The target is an XRE family transcriptional regulator from Eubacteriales.

Target sequence (residues cited without a prefix): MEPMYLSIQPVETGKRIKQLLSEQNYTIREVQGAFGFENPQAIYKWIAGKSLPSLDNFIILSRLLHTSIENILVIDGDIPRLWVSLNQWFNDIFSLLPYNRVIRK

Starting antibody Fv (heavy chain H: and light chain L:, each numbered sequentially): VH: EVQLVQSGAEVKKPGASVKVSCKASGYTFTNRSIHWVRQAPGQGLEWIGYILLIFGQATYARKFQGRVTMTADTSTSTVYMELSSLRSEDTAVYYCARLDASVDDGFVYWGQGTLVTVSS VL: DVQVTQSPSSLSASVGDRVTITCRSSQSLELDFGINFLSWYLHKPGKAPQLLIYEASKRASGVPDRFSGSGSGTDFTLTISSLQPEDFATYYCQQSFYSILTFGQGTKVEIK

Structure prediction before any mutation:
């Protein structure tokens, strides 16, 4: 098995954060209030891709956005995405059997 | 369209409380904030505070800490601002206001204003 | 609390005049990326305030081109290039960088 190389794409993750906030109709002021931040600096850094939220802040974002942390991230070399799609097809095909297995290509 | 409709004018005596309502329509109420701003006669605009509806949390200007309470009723899409221990200097027009996501941090939508008069 | 102070407190002008109002903040309102959290409002008696300018220089929807904003950090300016009859009002700057928002004391623009 080759080693898995995955990395977070900060700029694209920032764009996704902004997109998800916009889909929920949040303003930056409302997000700032939700985090209890004195000013919006950190939020604008996240959106611009200049920094990533801390893990704790990703948890809070996941609650605000009603989604998982991984759905907020944009990951280079996103093998888990491909694996999840194959796993769904595999589960659909093998739903008639008592034993389900993940198939790798 | 977004609308903010406030309750009618009130006359109160010093020491009483007043509760002004702001009914929202034309948007999803529960994930927004409502701000309150007042103007006393011959004075400028004064920010009172806001309520963040997703958590039911309010933030108040230091001047109003301890005298103001903001609440929401999601079933009627209505925010309330209650100001207690009223004094004559609390005579003002009270506005509710809302941000718009397209502007990020400016009050685009305003209620019509509620005149509160505090007099003996 | 961050203080924002306007100058002048009032002015008299005629239709067609260029009007300039300044706003000074006690602390910087500038984000690292050059975004400035200062807004300008127009307010007439008996009406709700109207947003004119946000982020120091951006016109709100439906606001005429004669209104422009400039400045950064602590010093900001609202300019009305050619005053119209409907522009006689009180103008307010407002900072929104911090969690507690503050308005300037206002500038009344009166007919000469």
């Amino acid at each position: 098995m080759e080693p898995m190389y995955l990395s977070i794409q900060p700029v694209e993750t920032g764009k996704r954060i902004k997109q998800l906030l916009s889909e929920q109709n949040y303003t930056i002021r409302e997000v700032q209030g939700a985090f209890g931040f004195e000013n919006p600096q950190a939020i604008y850094k996240w959106i611009a891709g200049k920094s990533l939220p801390s893990l704790d802040n990703f948890i809070i974002l996941s609650r605000l956005l009603h989604t998982s942390i991984e759905n907020i991230l944009v990951i280079d070399g996103d093998i888990p995405r491909l694996w999840v799609s194959l796993n769904q097809w595999f589960n659909d095909i093998f739903s008639l059997l008592p034993y389900n297995r993940v198939i790798r290509k | 369209e977004v609308q903010l409709v406030q309750s009618g004018a009130e006359v109160k005596k010093p020491g009483a409380s007043v509760k002004v309502s702001c009914k929202a329509s034309g948007y999803t109420f529960t994930n927004r904030s409502i701000h309150w701003v007042r103007q006393a006669p011959g004075q400028g605009l004064e920010w009172i505070g806001y309520i963040l509806l997703i958590f039911g949390q309010a933030t108040y200007a230091r001047k109003f800490q301890g005298r103001v309470t903001m609440t929401a009723d999601t079933s009627t899409s209505t925010v309330y601002m209650e100001l207690s221990s009223l004094r004559s200097e609390d005579t003002a027009v009270y506005y509710c206001a809302r941000l718009d996501a397209s502007v990020d941090d400016g009050f685009v939508y305003w209620g019509q204003g509620t005149l509160v008069t505090v007099s003996s | 609390d961050v203080q924002v102070t306007q100058s002048p407190s009032s002015l008299s002008a005629s239709v067609g005049d260029r009007v300039t109002i300044t706003c000074r903040s006690s602390q910087s309102l500038e984000l690292d990326f050059g975004i400035n959290f200062l807004s300008w409002y127009l307010h007439k008696p008996g009406k709700a305030p109207q947003l004119l300018i946000y982020e120091a220089s951006k016109r709100a929807s439906g606001v005429p081109d004669r209104f422009s904003g400039s400045g950064s950090g602590t010093d900001f300016t609202l300019t009305i290039s050619s005053l119209q009859p409907e522009d006689f009002a009180t103008y307010y700057c407002q900072q929104s960088f911090y969690s507690i928002l503050t308005f300037g004391q206002g500038t009344k623009v009166e007919i000469k």

Every structure and binding effect described here is a computational prediction, not a measurement.

## Round 1

H:I54, in CDR-H2, only grazes target Y26 and L64. Is H:I54L predicted to be favourable or unfavourable for binding?

Result: Neither; it looks neutral, and the starting sequence remains the working design. Leucine rests against L64, while L:D32 stops packing against Q41. The two similarly sized hydrophobic side chains seem interchangeable here.

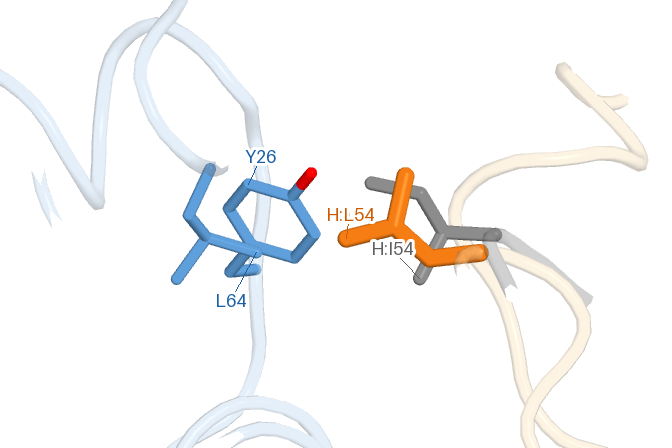
H:I54L beside Y26 and L64, with the old side chain in grey, the new one in orange and target residues in blue. Each close-up shows one of several predicted models, with close polar atoms joined by dashes; the text counts only contacts that most of the models share.

## Round 2

H:F55 contacts A34, H:D100 brushes T27, and L:S99 hydrogen-bonds to E38 through both backbone and side chain. Do H:F55M, H:D100T and L:S99D leave affinity intact?

Result: Yes, predicted affinity is intact, but the set is not adopted. Methionine still covers A34, and threonine makes no lasting contact. L:D99 keeps the backbone bond to E38, which may explain why an acid is tolerated beside another acid.

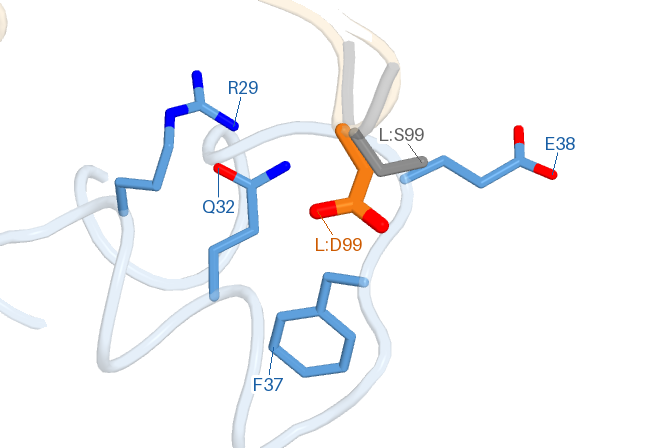
L:S99D with target R29, Q32, F37 and E38.

## Round 3

H:D105, in CDR-H3, forms a salt bridge with R29. Is binding worse or better with H:D105L?

Result: Neither; predicted binding is about the same, and aspartate stays. Leucine has no stable target contact, and hydrogen bonds from H:S33 to E30 and L:D32 to Q41 disappear. The salt bridge appears dispensable, perhaps because pairing the charges only just repays the cost of shedding their water.

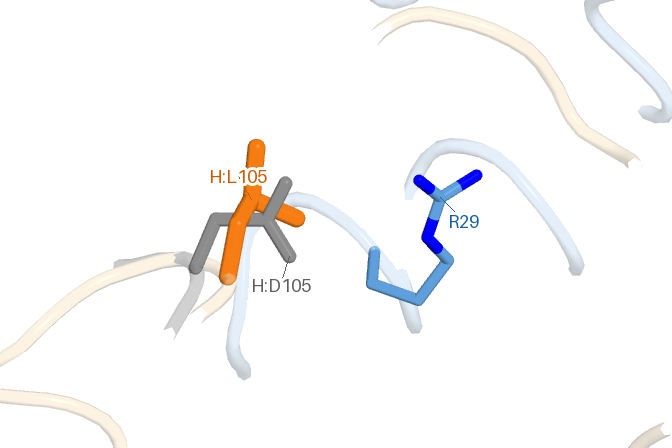
H:D105L beside target R29.

## Round 4

H:N31 lies against Y26, H:S33 hydrogen-bonds to E30, H:I54 skims Y26 and L64, and L:S99 bonds to E38. Is a variant with H:N31R, H:S33K, H:I54M and L:S99Y expected to keep, gain or lose binding?

Result: Likely to lose binding heavily, so it is discarded. No reliable bound arrangement emerges. Replacing two small serines with large residues may crowd the interface, but no single substitution can be blamed.

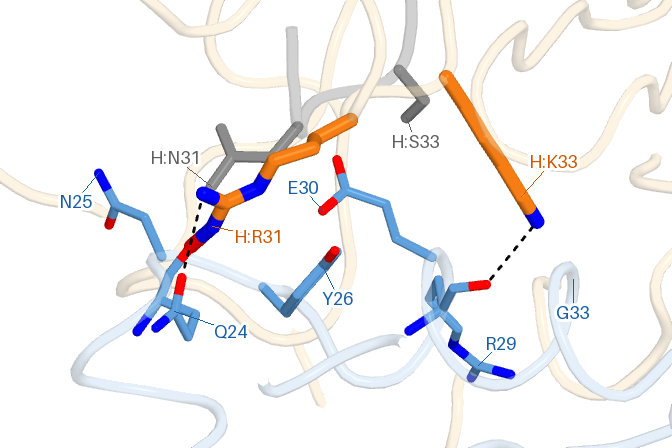
H:N31R and H:S33K with target Q24, N25, Y26, R29, E30 and G33.

## Round 5

H:L99 touches T27 and R29, while L:F37 lies against P40 and Y44. L:Y98 contacts E38 and bonds to R29 through its backbone, and L:S99 bonds to E38. Are H:L99F, L:F37Y, L:Y98N and L:S99V together favourable or unfavourable?

Result: Unfavourable for predicted binding, and none is kept. The binder's placement is too uncertain for contacts to explain the loss.

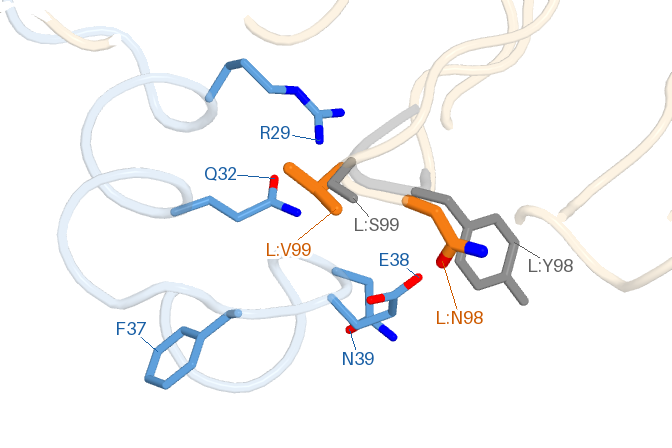
L:S99V and L:Y98N with target R29, Q32, F37, E38 and N39.

## Round 6

H:N31 contacts Y26 and L:S99 bonds to E38, whereas H:L53 and H:A58 make no consistent target contact. Does affinity stay intact with H:N31R, H:L53V, H:A58T and L:S99Q?

Result: No, predicted affinity drops, and the working design stands. Arginine hydrogen-bonds to target Q24 and H66, and glutamine retains only the backbone bond to E38. H:L52 also leaves G33. The losses may outweigh the new bonds, though the cause is not isolated.

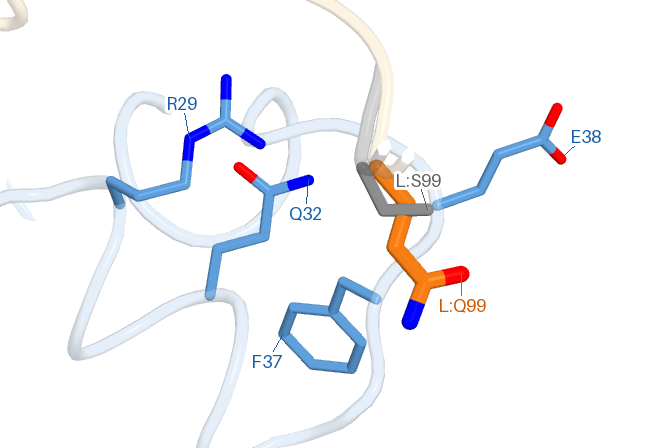
L:S99Q with target R29, Q32, F37 and E38.

## Round 7

In CDR-H3, H:D104 touches I28 and H:D105 pairs with R29; in CDR-L3, L:S99 bonds to E38. Is binding worse or better with H:D104F, H:D105I and L:S99F?

Result: Predicted to be much worse, with no dependable pose, and the set is dropped. Three hydrophobic replacements may suit this charged region poorly. Since leucine is tolerated at H:105, the phenylalanines are the likelier suspects.

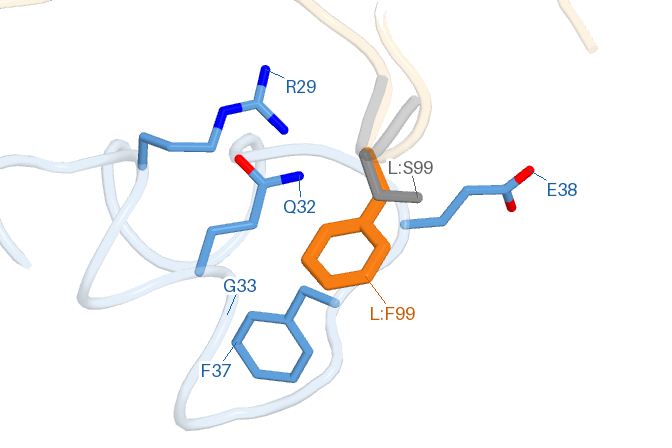
L:S99F with target R29, Q32, G33, F37 and E38.

## Round 8

L:L31, in CDR-L1, sits against Q41 and Y44 on a target helix. Should L:L31V keep, gain or lose binding?

Result: It is predicted to gain binding, and joins the working design. Valine holds both contacts, and L:L101 now reaches R29. The shorter side chain may let the light chain settle more snugly.

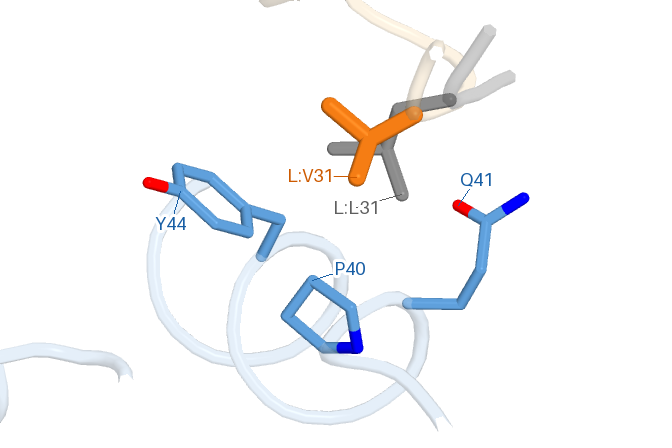
L:L31V with target P40, Q41 and Y44.

## Round 9

In the working design, H:Q57 hydrogen-bonds to the G33 backbone, H:L99 contacts T27 and R29, and H:A101 touches N25. Is the combination of H:Q57T, H:L99R and H:A101T favourable or unfavourable?

Result: Favourable for predicted binding; all three carry forward. Their own contacts do not explain this, since the threonines touch little and H:R99 puts a positive charge beside R29. New hydrogen bonds from H:N31 and H:R32 to N25 may compensate, although the salt bridge from H:R32 to E30 is lost.

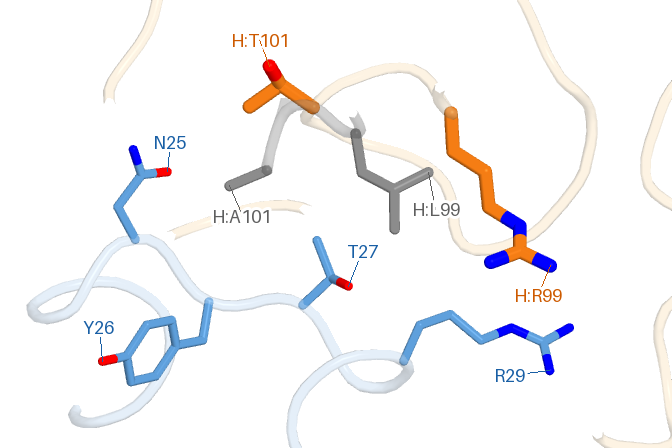
H:L99R and H:A101T with target N25, Y26, T27 and R29.

## Round 10

The ring of L:F37, in CDR-L1, now lies against R29, P40 and Y44. Does L:F37D leave affinity intact?

Result: No, predicted affinity drops sharply, so phenylalanine stays. Aspartate forms a salt bridge with R29 but abandons P40 and Y44, and the recently gained bonds to N25 vanish. A charge pair apparently cannot replace nonpolar packing against the proline and tyrosine rings.

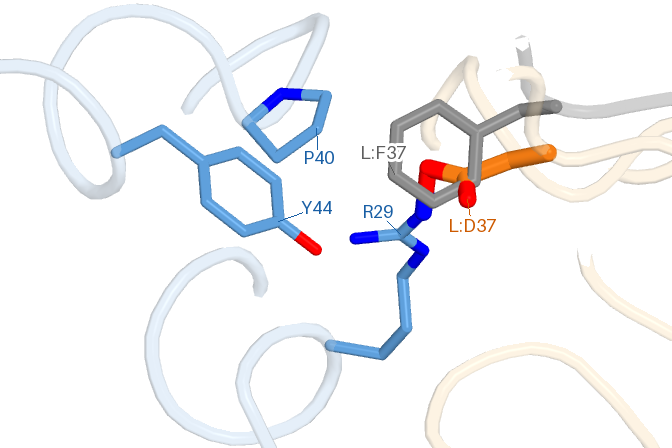
L:F37D with target R29, P40 and Y44.

## Round 11

H:R32 bonds to N25 and touches T27, L:F33 contacts A48 and K50, and L:F37 covers R29, P40 and Y44. Is binding worse or better with H:R32G, L:F33R and L:F37L?

Result: Worse in the prediction, and the set is rejected. Glycine loses the N25 bonds, arginine merely brushes the like-charged K50, and leucine keeps P40 and Y44 but not R29. Any of these losses could contribute.

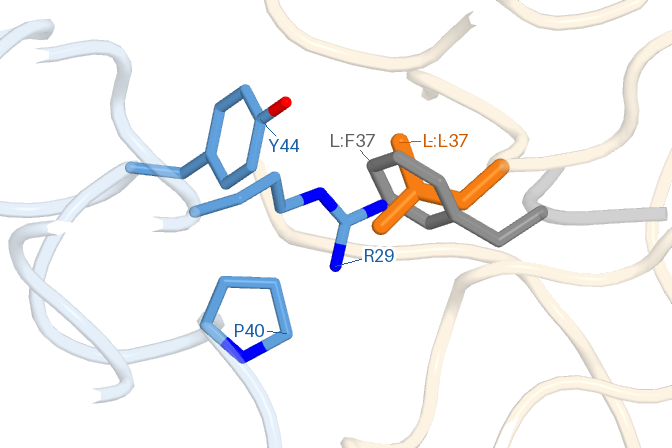
L:F37L with target R29, P40 and Y44.

## Round 12

L:S99 rests against E38, with a hydrogen bond joining their backbones. Is L:S99N expected to keep, gain or lose binding?

Result: Likely to keep it, and the working design is unchanged. Asparagine makes the same contacts, consistent with an interaction that relies mainly on the backbone.

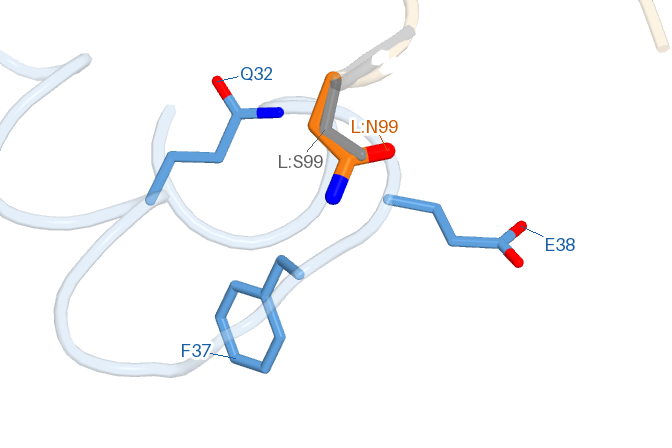
L:S99N with target Q32, F37 and E38.

## Round 13

H:N31 bonds to the backbones of Q24 and N25 and touches Y26. H:R99 sits beside R29, while L:Y98 and L:S99 contact E38. Are H:N31R, H:R99E, L:Y98T and L:S99N together favourable or unfavourable?

Result: Favourable for predicted binding, and all four enter the working design. H:E99 replaces a like-charge contact with a salt bridge to R29. H:R31 keeps the backbone bonds, and both it and H:R32 form salt bridges with E30. L:T98 makes only faint contacts, and L:N99 holds E38.

Better charge matching is a plausible reason, but no substitution earns the credit alone. H:N31R also appears in the unfavourable sets of rounds 4 and 6.

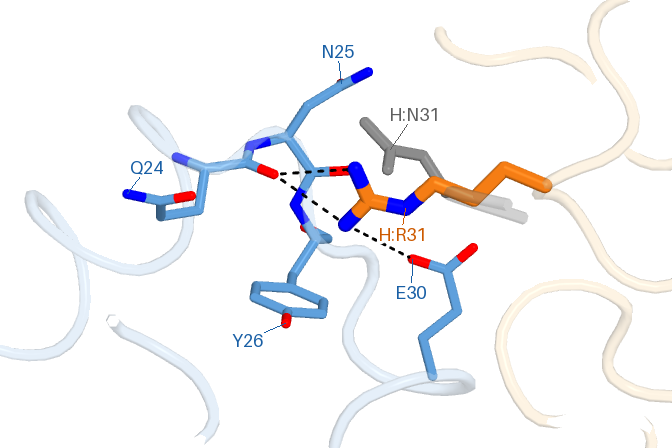
H:N31R with target Q24, N25, Y26 and E30.

## Round 14

L:E30 grazes Q41, L:T98 lightly touches R29, Q32, E38 and N39, and L:N99 bonds to the E38 backbone. Do L:E30D, L:T98S and L:N99G leave affinity intact?

Result: No, predicted affinity falls steeply, and none is retained. L:D30 still grazes Q41 and the L:S98 backbone bonds to R29, but glycine loses the E38 bond. The binder shifts, and H:R31 loses its salt bridge to target E30. Glycine's flexibility may loosen CDR-L3, although it is not tested alone.

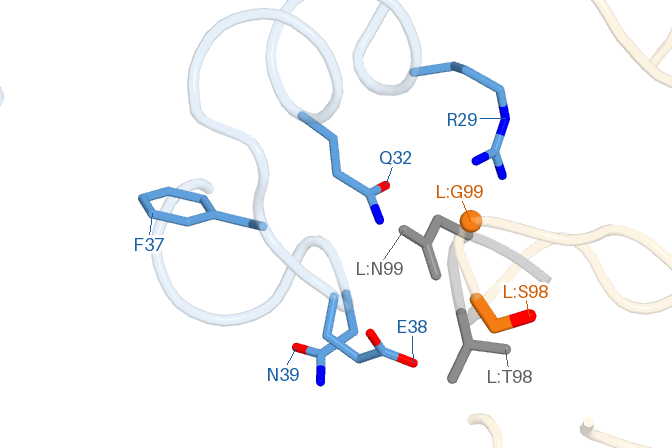
L:N99G and L:T98S with target R29, Q32, F37, E38 and N39.

## Round 15

H:D105 now scarcely reaches R29. L:D32 contacts Y44 and A48 and forms a salt bridge with K50, while L:F37 covers P40 and Y44. Is binding worse or better with H:D105E, L:D32Y and L:F37N?

Result: Predicted binding is far worse, so the working design stands. Glutamate pairs with R29, but tyrosine keeps the packing without the K50 salt bridge, and asparagine hardly meets P40 or Y44. As in round 10, a new bridge to R29 seems unable to offset losses along this part of CDR-L1.

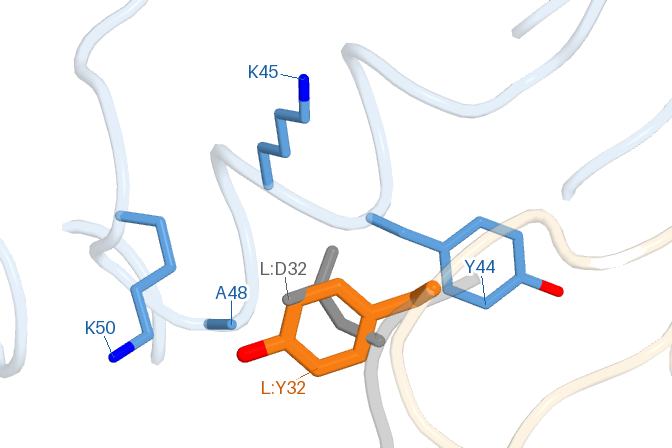
L:D32Y with target Y44, K45, A48 and K50.

## Round 16

H:Y50, in CDR-H2, leans on R29. Is H:Y50W expected to keep, gain or lose binding?

Result: Likely to lose binding by a wide margin, so tyrosine stays. Tryptophan touches R29, E30 and G33, but H:R31 loses its hold on N25 and its salt bridge to E30. The larger ring probably gains its contacts by disturbing the fit of CDR-H1.

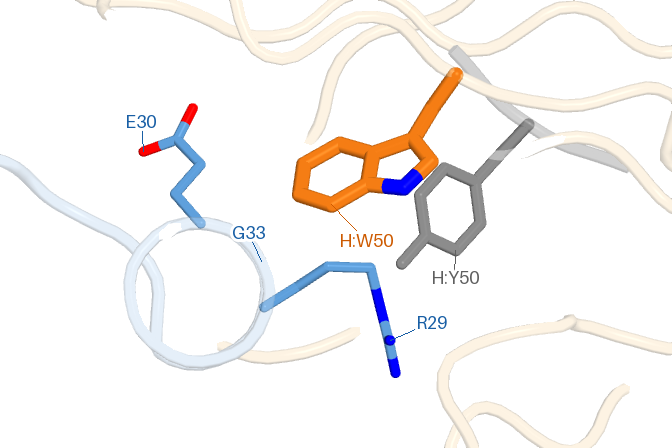
H:Y50W with target R29, E30 and G33.

## What the target wants

The best design comes from round 13 and is predicted to bind far better than the start, with a confidently modelled interface. It carries H:N31R, H:Q57T, H:L99E, H:A101T, L:L31V, L:Y98T and L:S99N.

Final sequence: VH: EVQLVQSGAEVKKPGASVKVSCKASGYTFTRRSIHWVRQAPGQGLEWIGYILLIFGTATYARKFQGRVTMTADTSTSTVYMELSSLRSEDTAVYYCAREDTSVDDGFVYWGQGTLVTVSS VL: DVQVTQSPSSLSASVGDRVTITCRSSQSLEVDFGINFLSWYLHKPGKAPQLLIYEASKRASGVPDRFSGSGSGTDFTLTISSLQPEDFATYYCQQSFTNILTFGQGTKVEIK

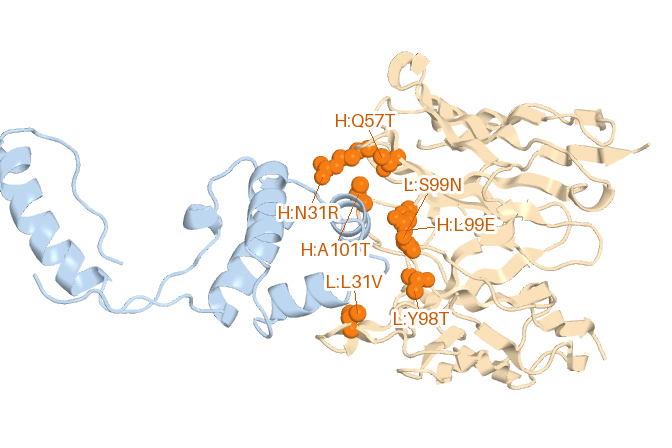
The final complex, with the target in pale blue, the binder in pale orange and side chains that differ from the start as orange spheres.

On the heavy chain, the predictions favour complementary charges: arginines at H:31 and H:32 facing N25 and E30, and glutamate at H:99 facing R29. This evidence comes from combined substitutions, and arginine at H:99 is also tolerated. Tyrosine suits H:50, while hydrophobic residues at H:52, H:54 and H:55 cover the surface around Y26, G33, A34 and L64.

On the light chain, they favour compact valine at L:31 and phenylalanine at L:37 against the P40, Q41 and Y44 patch. L:F33, L:I35 and L:F97 extend that packing, and L:D32 pairs with K50. L:99 is best served by a small polar residue that preserves the backbone bond to E38.

The predictions disfavour aspartate at L:37 and tryptophan at H:50. Less directly, they warn against other polar residues at L:37, glycine at H:32, and glycine or bulky residues at L:99. An added contact or salt bridge is not enough to improve predicted binding when it costs established interactions nearby.